The binder covers a mostly β-strand face of a DUF6916 family protein from an uncultured Litoreibacter species, where exposed hydrophobic side chains lie among acidic and basic ones.

Target sequence: MFDFEPDHFEQIIGQQVLVSDGQNQLTLIVEDVKIRDKGPATSSLGAPATPSGFRQSFSVGLRGPVDPILPDRVCQMELPRFGVHELFISPYSADDAGTYYEIVFA

Starting nanobody (VHH): QVQLVESGGGLVQAGGSLRLSCAASGIIISNYIMAWYRQDPGKQRALVARIFKNGKTFYDDSVKGRFTISRDNAKNTVHLQMNSLKPEDTAVYYCNARERGYIDNYWGQGTQVTVSS

Folding the sequences together gives this model.
């Protein structure tokens, strides 16, 4: 498993990510990276946990079209520079301009 | 401590209605993304309806037009109005609260909805 760090996503802010959940294919734009205090390393919704014992907790914000809205799930995501990964993505907001998603790394 | 307590489930005939309630304590629901999920035996929980902090809603296609999620911030309560119920709506329904940027979610204990033909 690739061990993501905040700077990996900071390198691709403003760039496109291709996302597939098997039924939908969308292009999302990486908007920001937010760094937080230490957090749990796992998710109850099936998102993969990092294998390291300690790391900086962070989240990546992404923007997508108004429709379709991806439900909470692990998606195949093609990341510039870093290839294809299965990451848990979840919408956190929506408005007339778009739907906004996050990937949370603990 | 955070607690989400669901109520309003039960047995109802097809075509009937139920109103589920989720009373929250230990959080202020206007700061959270609130949702209803359902769980069938042997399956993962599936999203039924969601209400974002700005009030915009999302519904699974199977319930659009029949279910309505709403939020009463004064009572710190989320509701799911379930109309035109069908036998396939039979499941345990869970209230969920999620804050942006955190993996941890808060879940209620679940409430059984059984729709008889």
């Amino acid at each position: 498993m690739f061990d993501f760090e905040p700077d990996h996503f900071e390198q691709i802010i403003g760039q496109q990510v291709l996302v597939s959940d098997g039924q939908n294919q969308l292009t999302l734009i990486v908007e920001d990276v937010k760094i937080r205090d230490k957090g749990p390393a796992t998710s109850s919704l099936g998102a993969p946990a990092t294998p390291s014992g300690f790391r900086q907790s962070f989240s990546v914000g992404l923007r997508g079209p108004v429709d379709p809205i991806l439900p909470d799930r692990v998606c195949q995501m093609e990341l510039p520079r870093f290839g294809v990964h299965e990451l848990f993505i979840s919408p956190y907001s929506a408005d007339d301009a778009g739907t906004y998603y996050e990937i949370v790394f603990a | 401590q955070v607690q989400l307590v669901e109520s309003g489930g039960g047995l109802v005939q097809a075509g009937g209605s139920l109103r589920l309630s989720c009373a929250a304590s230990g959080i202020i629901i206007s700061n959270y993304i609130m949702a209803w999920y359902r769980q069938d035996p042997g399956k993962q929980r599936a999203l039924v309806a969601r209400i974002f902090k700005n009030g915009k809603t999302f519904y699974d296609d199977s319930v659009k037009g029949r279910f309505t999620i709403s939020r009463d911030n004064a009572k710190n309560t989320v509701h799911l109005q379930m109309n035109s119920l069908k036998p396939e709506d039979t499941a345990v329904y869970y209230c969920n609260a999620r804050e942006r940027g955190y993996i941890d979610n808060y879940w209620g204990q679940g409430t059984q909805v059984t729709v008889s033909s």

Residues are numbered sequentially along each chain, not by an antibody scheme. Every structure and outcome here is computed, not measured.

At the start, the binder's CDR2 lies along the target's Pro91 to Ala94 stretch, while CDR3 arginines reach target Asp32 and Glu102. Binder Tyr37 and Arg50 engage target Asp72. Each candidate is made from, and compared with, the best design so far, called the incumbent.

The first candidate, F58M in CDR2, is computed to be favorable and becomes the incumbent. Phe58 rests against target Ile69; methionine keeps that contact and also reaches Pro91. Its flexible, nonpolar chain probably fits between these residues better than a rigid ring.

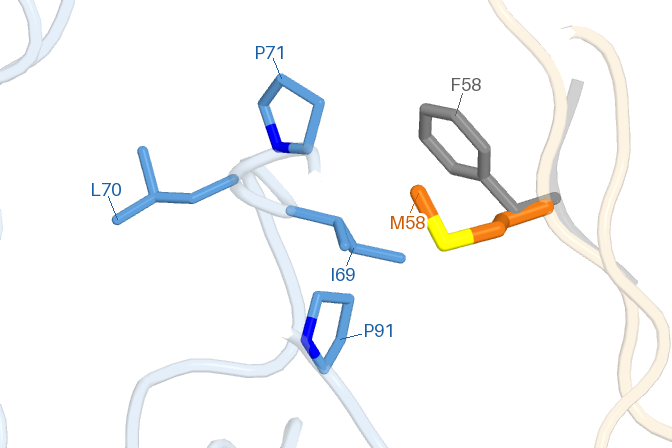
F58M near target Ile69 and Pro91, with the old side chain gray, the new one orange and target residues blue. Throughout, dashed lines are the polar contacts of just the one model drawn; the text goes by what most predictions agree on, which may be fewer bonds.

With F52L, also in CDR2, the modelled interface deteriorates sharply. Phe52 lies across target Pro91, Tyr92, Ser93 and Ala94, whereas the leucine variant cannot be placed reliably. Hydrophobicity alone seems insufficient here.

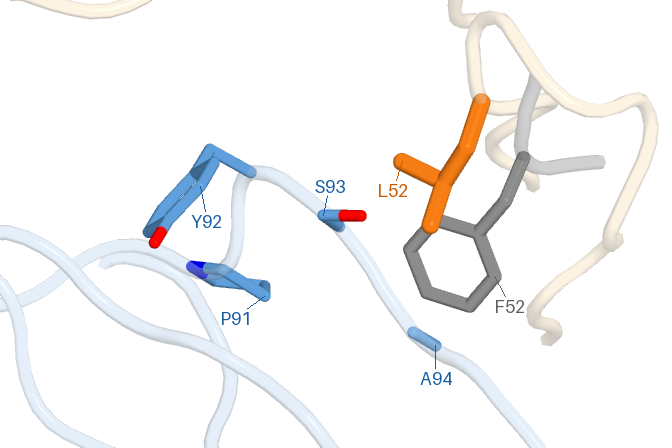
F52L beside target Pro91, Tyr92, Ser93 and Ala94.

R98P in CDR3 is predicted to bind far worse. Arg98 forms a salt bridge with target Glu102 and hydrogen bonds to Ser90 and the Pro91 backbone. No dependable complex emerges with proline, which offers neither charge nor donors and may distort the loop.

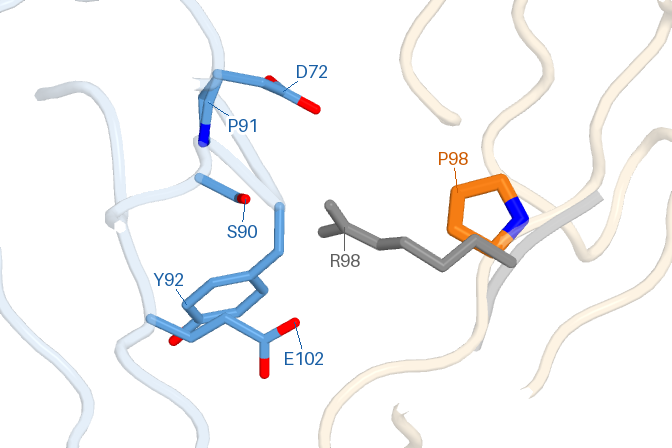
R98P with target Ser90, Pro91 and Glu102.

R98E/R100H/G101Y/Y102V is computed to be strongly unfavorable, leaving the binding mode uncertain. Besides reversing the charge at binder position 98, it removes Arg100, which pairs with target Asp32 and Glu102. Lost charge complementarity is a plausible cause, though the CDR3 edits cannot be separated.

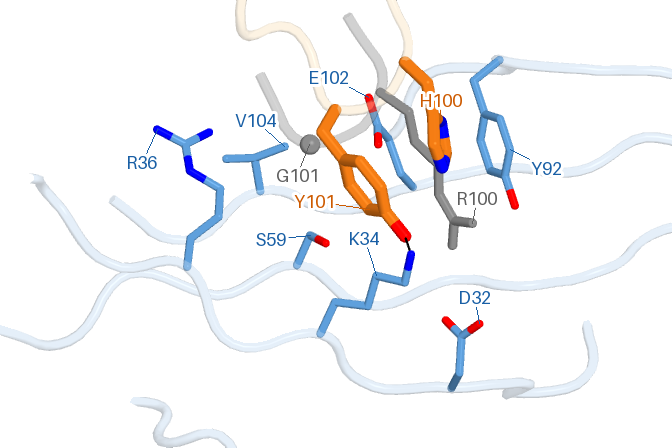
R100H and G101Y near target Asp32, Lys34, Tyr92 and Glu102.

R98K leaves the modelled interface about as good as before, and the incumbent stays. Lysine keeps the salt bridge to target Glu102 but gives up the hydrogen bonds to Ser90 and Pro91. This suggests that positive charge matters more here than those bonds.

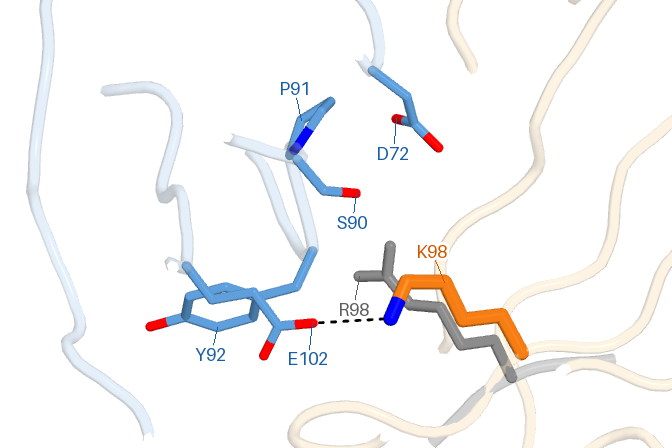
R98K with target Ser90, Pro91 and Glu102.

For F52E/R100Q/G101H/I103V, predicted binding is much worse and no trustworthy arrangement is found. The binder loses both the Phe52 ring and the Arg100 charge, either of which might account for the result.

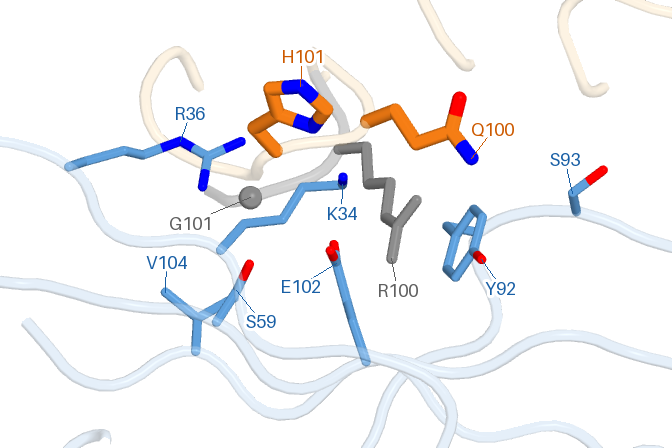
R100Q and G101H, overlaid on the earlier design's pose, near target Lys34, Tyr92 and Glu102.

R100Y alone makes the modelled interface deteriorate severely. Although close to the like-charged target Lys34, Arg100 bridges Asp32 and Glu102 while lying against and hydrogen bonding to Tyr92. The tyrosine variant has no convincing placement, presumably because a neutral ring cannot replace those salt bridges.

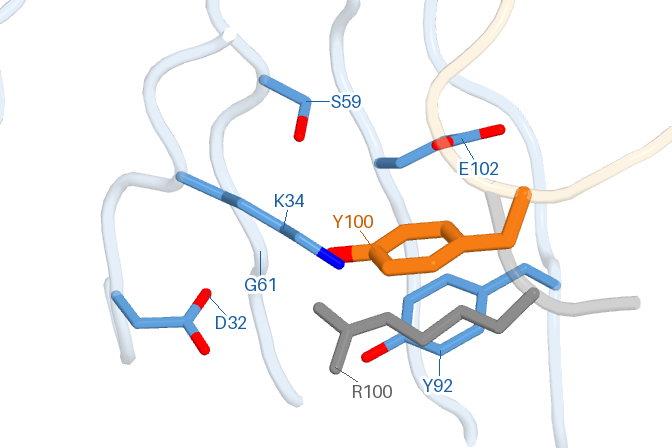
R100Y among target Asp32, Lys34, Tyr92 and Glu102.

S30R/N31S/M58D/I103G is computed to be highly unfavorable. The CDR1 positions make no lasting target contact before or after. Binder Asp58 only grazes target Ile69, Gly103 scarcely reaches target Val104, and binder Arg98 loses its bond to Ser90. Reduced nonpolar contact is the likely cost, despite binder Arg50 now meeting target Pro91.

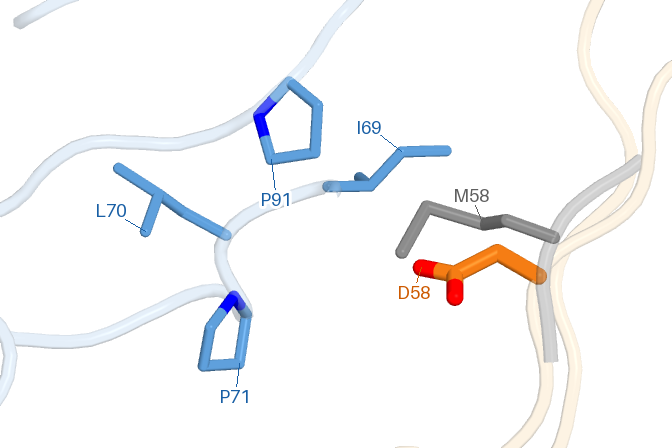
M58D near target Ile69 and Pro91.

With I29V/K56R/E99Q/I103A, the modelled interface improves, and all four edits enter the incumbent. In CDR2, Lys56 touches target Ala94; arginine also lies along Asp95 and Asp96, forming a salt bridge with the latter. Binder Ala103 relinquishes target Val104, which binder Tyr102 now covers, while binder positions 29 and 99 remain peripheral. The new salt bridge is an attractive explanation, but no candidate isolates it.

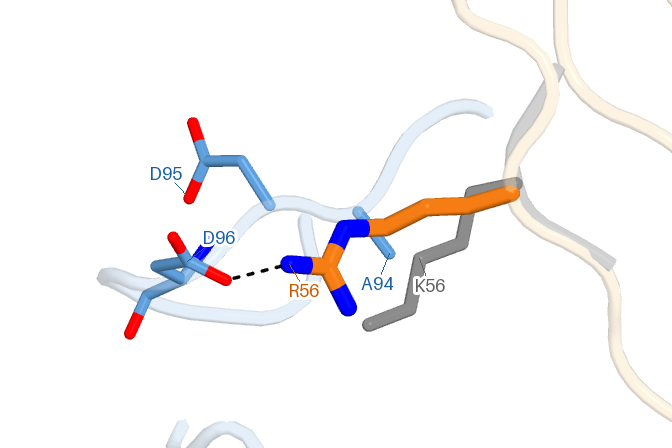
K56R beside target Ala94, Asp95 and Asp96.

F52W/R98E/R100Q/Y102L is predicted to bind far worse, with no credible docking. It enlarges the ring at binder position 52, removes both CDR3 arginines and replaces Tyr102, which now hydrogen bonds to target Ser90. With so much changed, tryptophan cannot be judged individually.

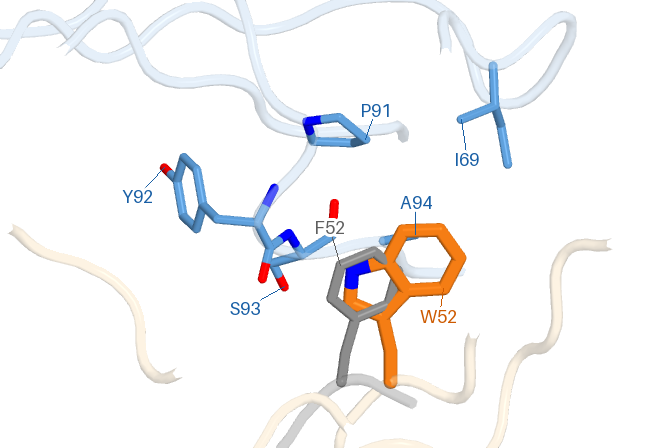
F52W near target Ile69, Pro91, Tyr92 and Ala94.

The CDR1 edit I33V is computed to be unfavorable. Ile33 sits against target Tyr92, which valine, one carbon smaller, hardly reaches. Binder Arg100 gains a hydrogen bond to target Ser59, apparently too little to offset the looser fit.

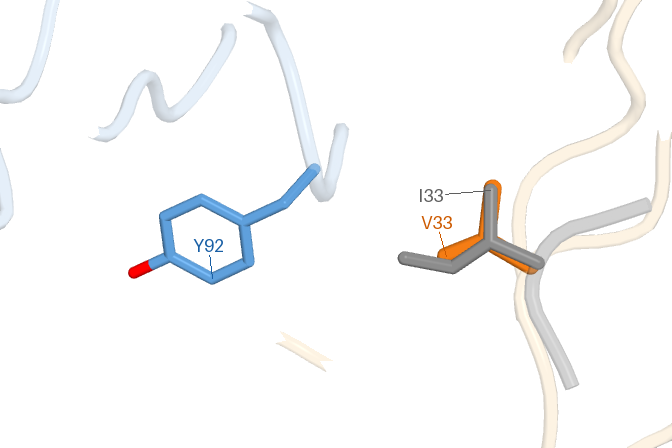
I33V beside target Tyr92.

Under I33F/F52Q/G101A/Y102F, the modelled interface deteriorates greatly and the binder's position is unresolved. Both binder Ile33 and Phe52, which contact target Tyr92, are replaced, and the hydroxyl of binder Tyr102 disappears. Their separate costs are unknown.

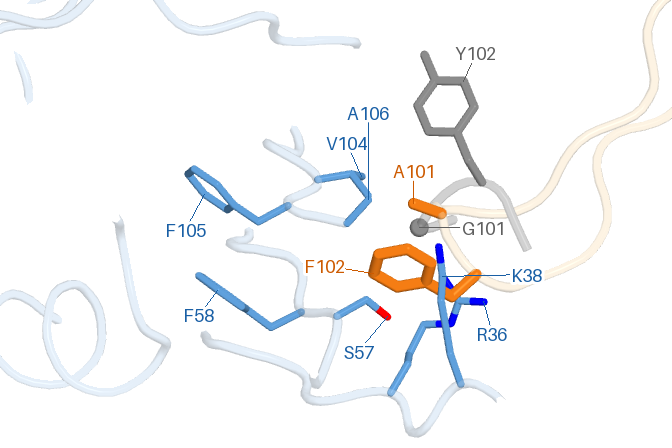
Y102F and G101A, overlaid on the earlier design's pose, near target Arg36 and Val104.

I28T makes no appreciable difference to predicted binding and is not kept. Neither side chain at this CDR1 position has a persistent target contact, consistent with the neutral result.

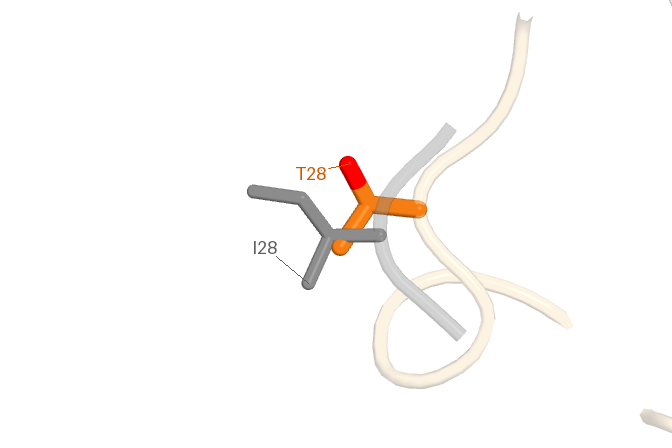
I28T, with no target residue close enough to be drawn.

F52M is computed to be very unfavorable. Methionine retains contact with target Tyr92 and Ser93 but loses Pro91 and Ala94, and binder Arg56 loses its salt bridge to Asp96. The side chain that suits position 58 seems unable to cover this stretch as a flat ring does.

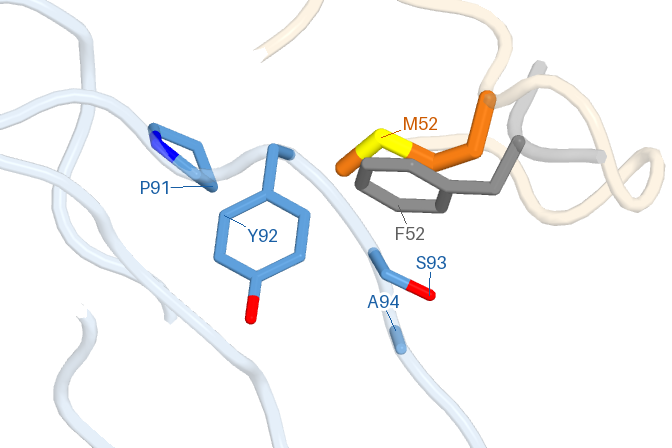
F52M against target Pro91, Tyr92, Ser93 and Ala94.

G101P in CDR3 is predicted to bind worse. The Gly101 backbone hydrogen bonds to target Arg36 and Glu102; proline loses those bonds and leans on Lys34, while binder Arg100 gains bonds to target Ser59. Proline's missing amide hydrogen and restricted backbone probably explain the loss.

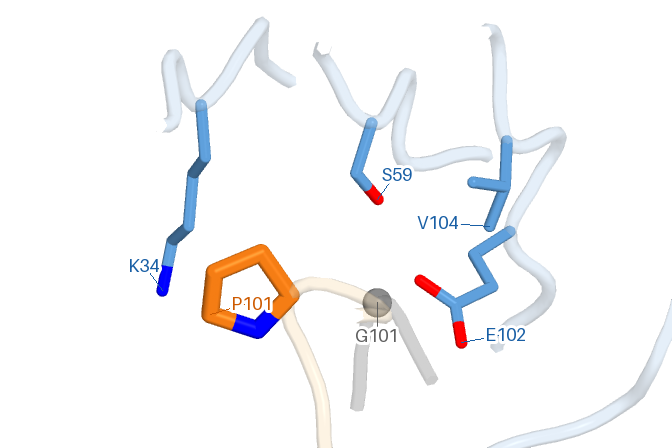
G101P near target Lys34, Ser59 and Glu102.

F52K causes a steep deterioration of the modelled interface, and no reliable complex results. Lysine lacks the ring that spans target Pro91 to Ala94, and would bring a charge onto that uncharged stretch.

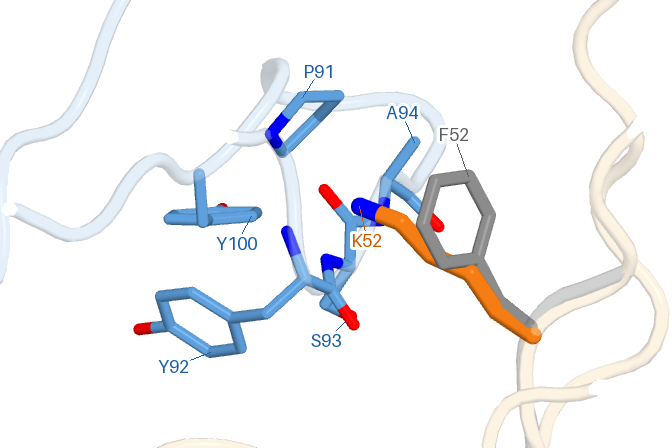
F52K, overlaid on the earlier design's pose, beside target Pro91, Tyr92, Ser93 and Ala94.

R50K/R100G/G101F/Y102H is computed to be unfavorable. The binder shifts, and its Phe101 spreads over target Asp32, Lys34, Tyr92 and Glu102, much of the surface Arg100 occupied. Binder Lys50 still pairs with target Asp72, His102 moves toward target Ser59, and Arg56 trades target Asp96 for Asp67. The new ring may partly compensate for the missing arginine, but it cannot restore its salt bridges.

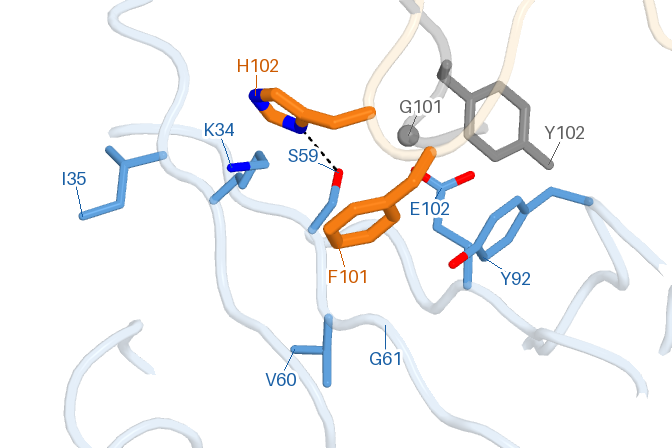
Y102H and G101F near target Lys34, Ser59, Tyr92 and Glu102, with the old binder overlaid on the new pose.

R50K/R56N/M58P/G101Y is predicted to bind much worse. Binder Lys50 keeps the salt bridge to target Asp72, and Tyr101 keeps a backbone bond to Glu102. However, binder Asn56 loses target Asp95 and Asp96, while Pro58 touches Ile69 but no longer Pro91. A weakened CDR2 is a reasonable, though unproven, explanation.

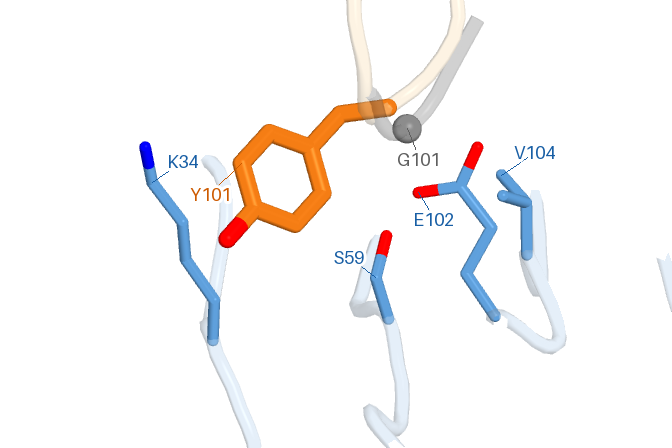
G101Y near target Lys34, Ser59 and Glu102.

The best design overall carries I29V/K56R/F58M/E99Q/I103A. It is predicted to bind far better than the starting nanobody, with moderate confidence in the modelled interface.

Final sequence: QVQLVESGGGLVQAGGSLRLSCAASGIIVSNYIMAWYRQDPGKQRALVARIFKNGRTMYDDSVKGRFTISRDNAKNTVHLQMNSLKPEDTAVYYCNARQRGYADNYWGQGTQVTVSS

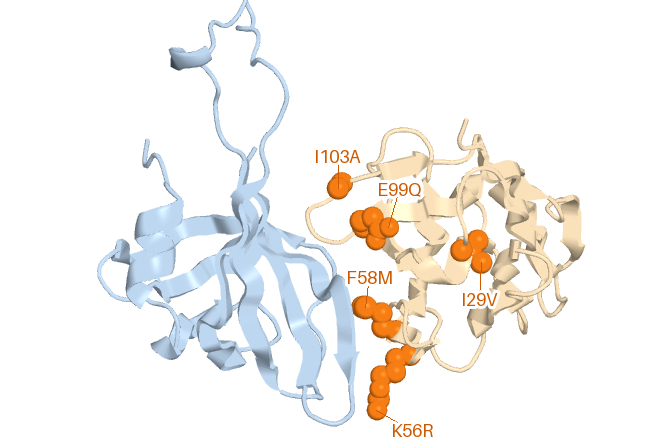
The final complex, with the target pale blue, the binder pale orange and side chains that differ from the start as orange spheres.

The predictions favor a binder that fits closely around target Pro91 and Tyr92 and offers positive charges to the surrounding acids. The nonpolar fit comes from phenylalanine at binder position 52, isoleucine at 33 against target Tyr92, and methionine at 58 spanning target Ile69 and Pro91.

For the charges, they favor arginine at binder position 100 facing target Asp32 and Glu102, and arginine or lysine at 98. The best design also pairs binder Arg50 with target Asp72 and Arg56 with Asp96, and sets binder Tyr102 against target Ser90 and Val104, though none of these positions is tested alone. Glycine at binder position 101 suits backbone bonding to target Arg36 and Glu102.

The changes to avoid, on these predictions, are replacing the binder's Phe52 ring with a nonaromatic chain, shortening Ile33, removing the positive charge at 98 or 100, and putting proline at 101.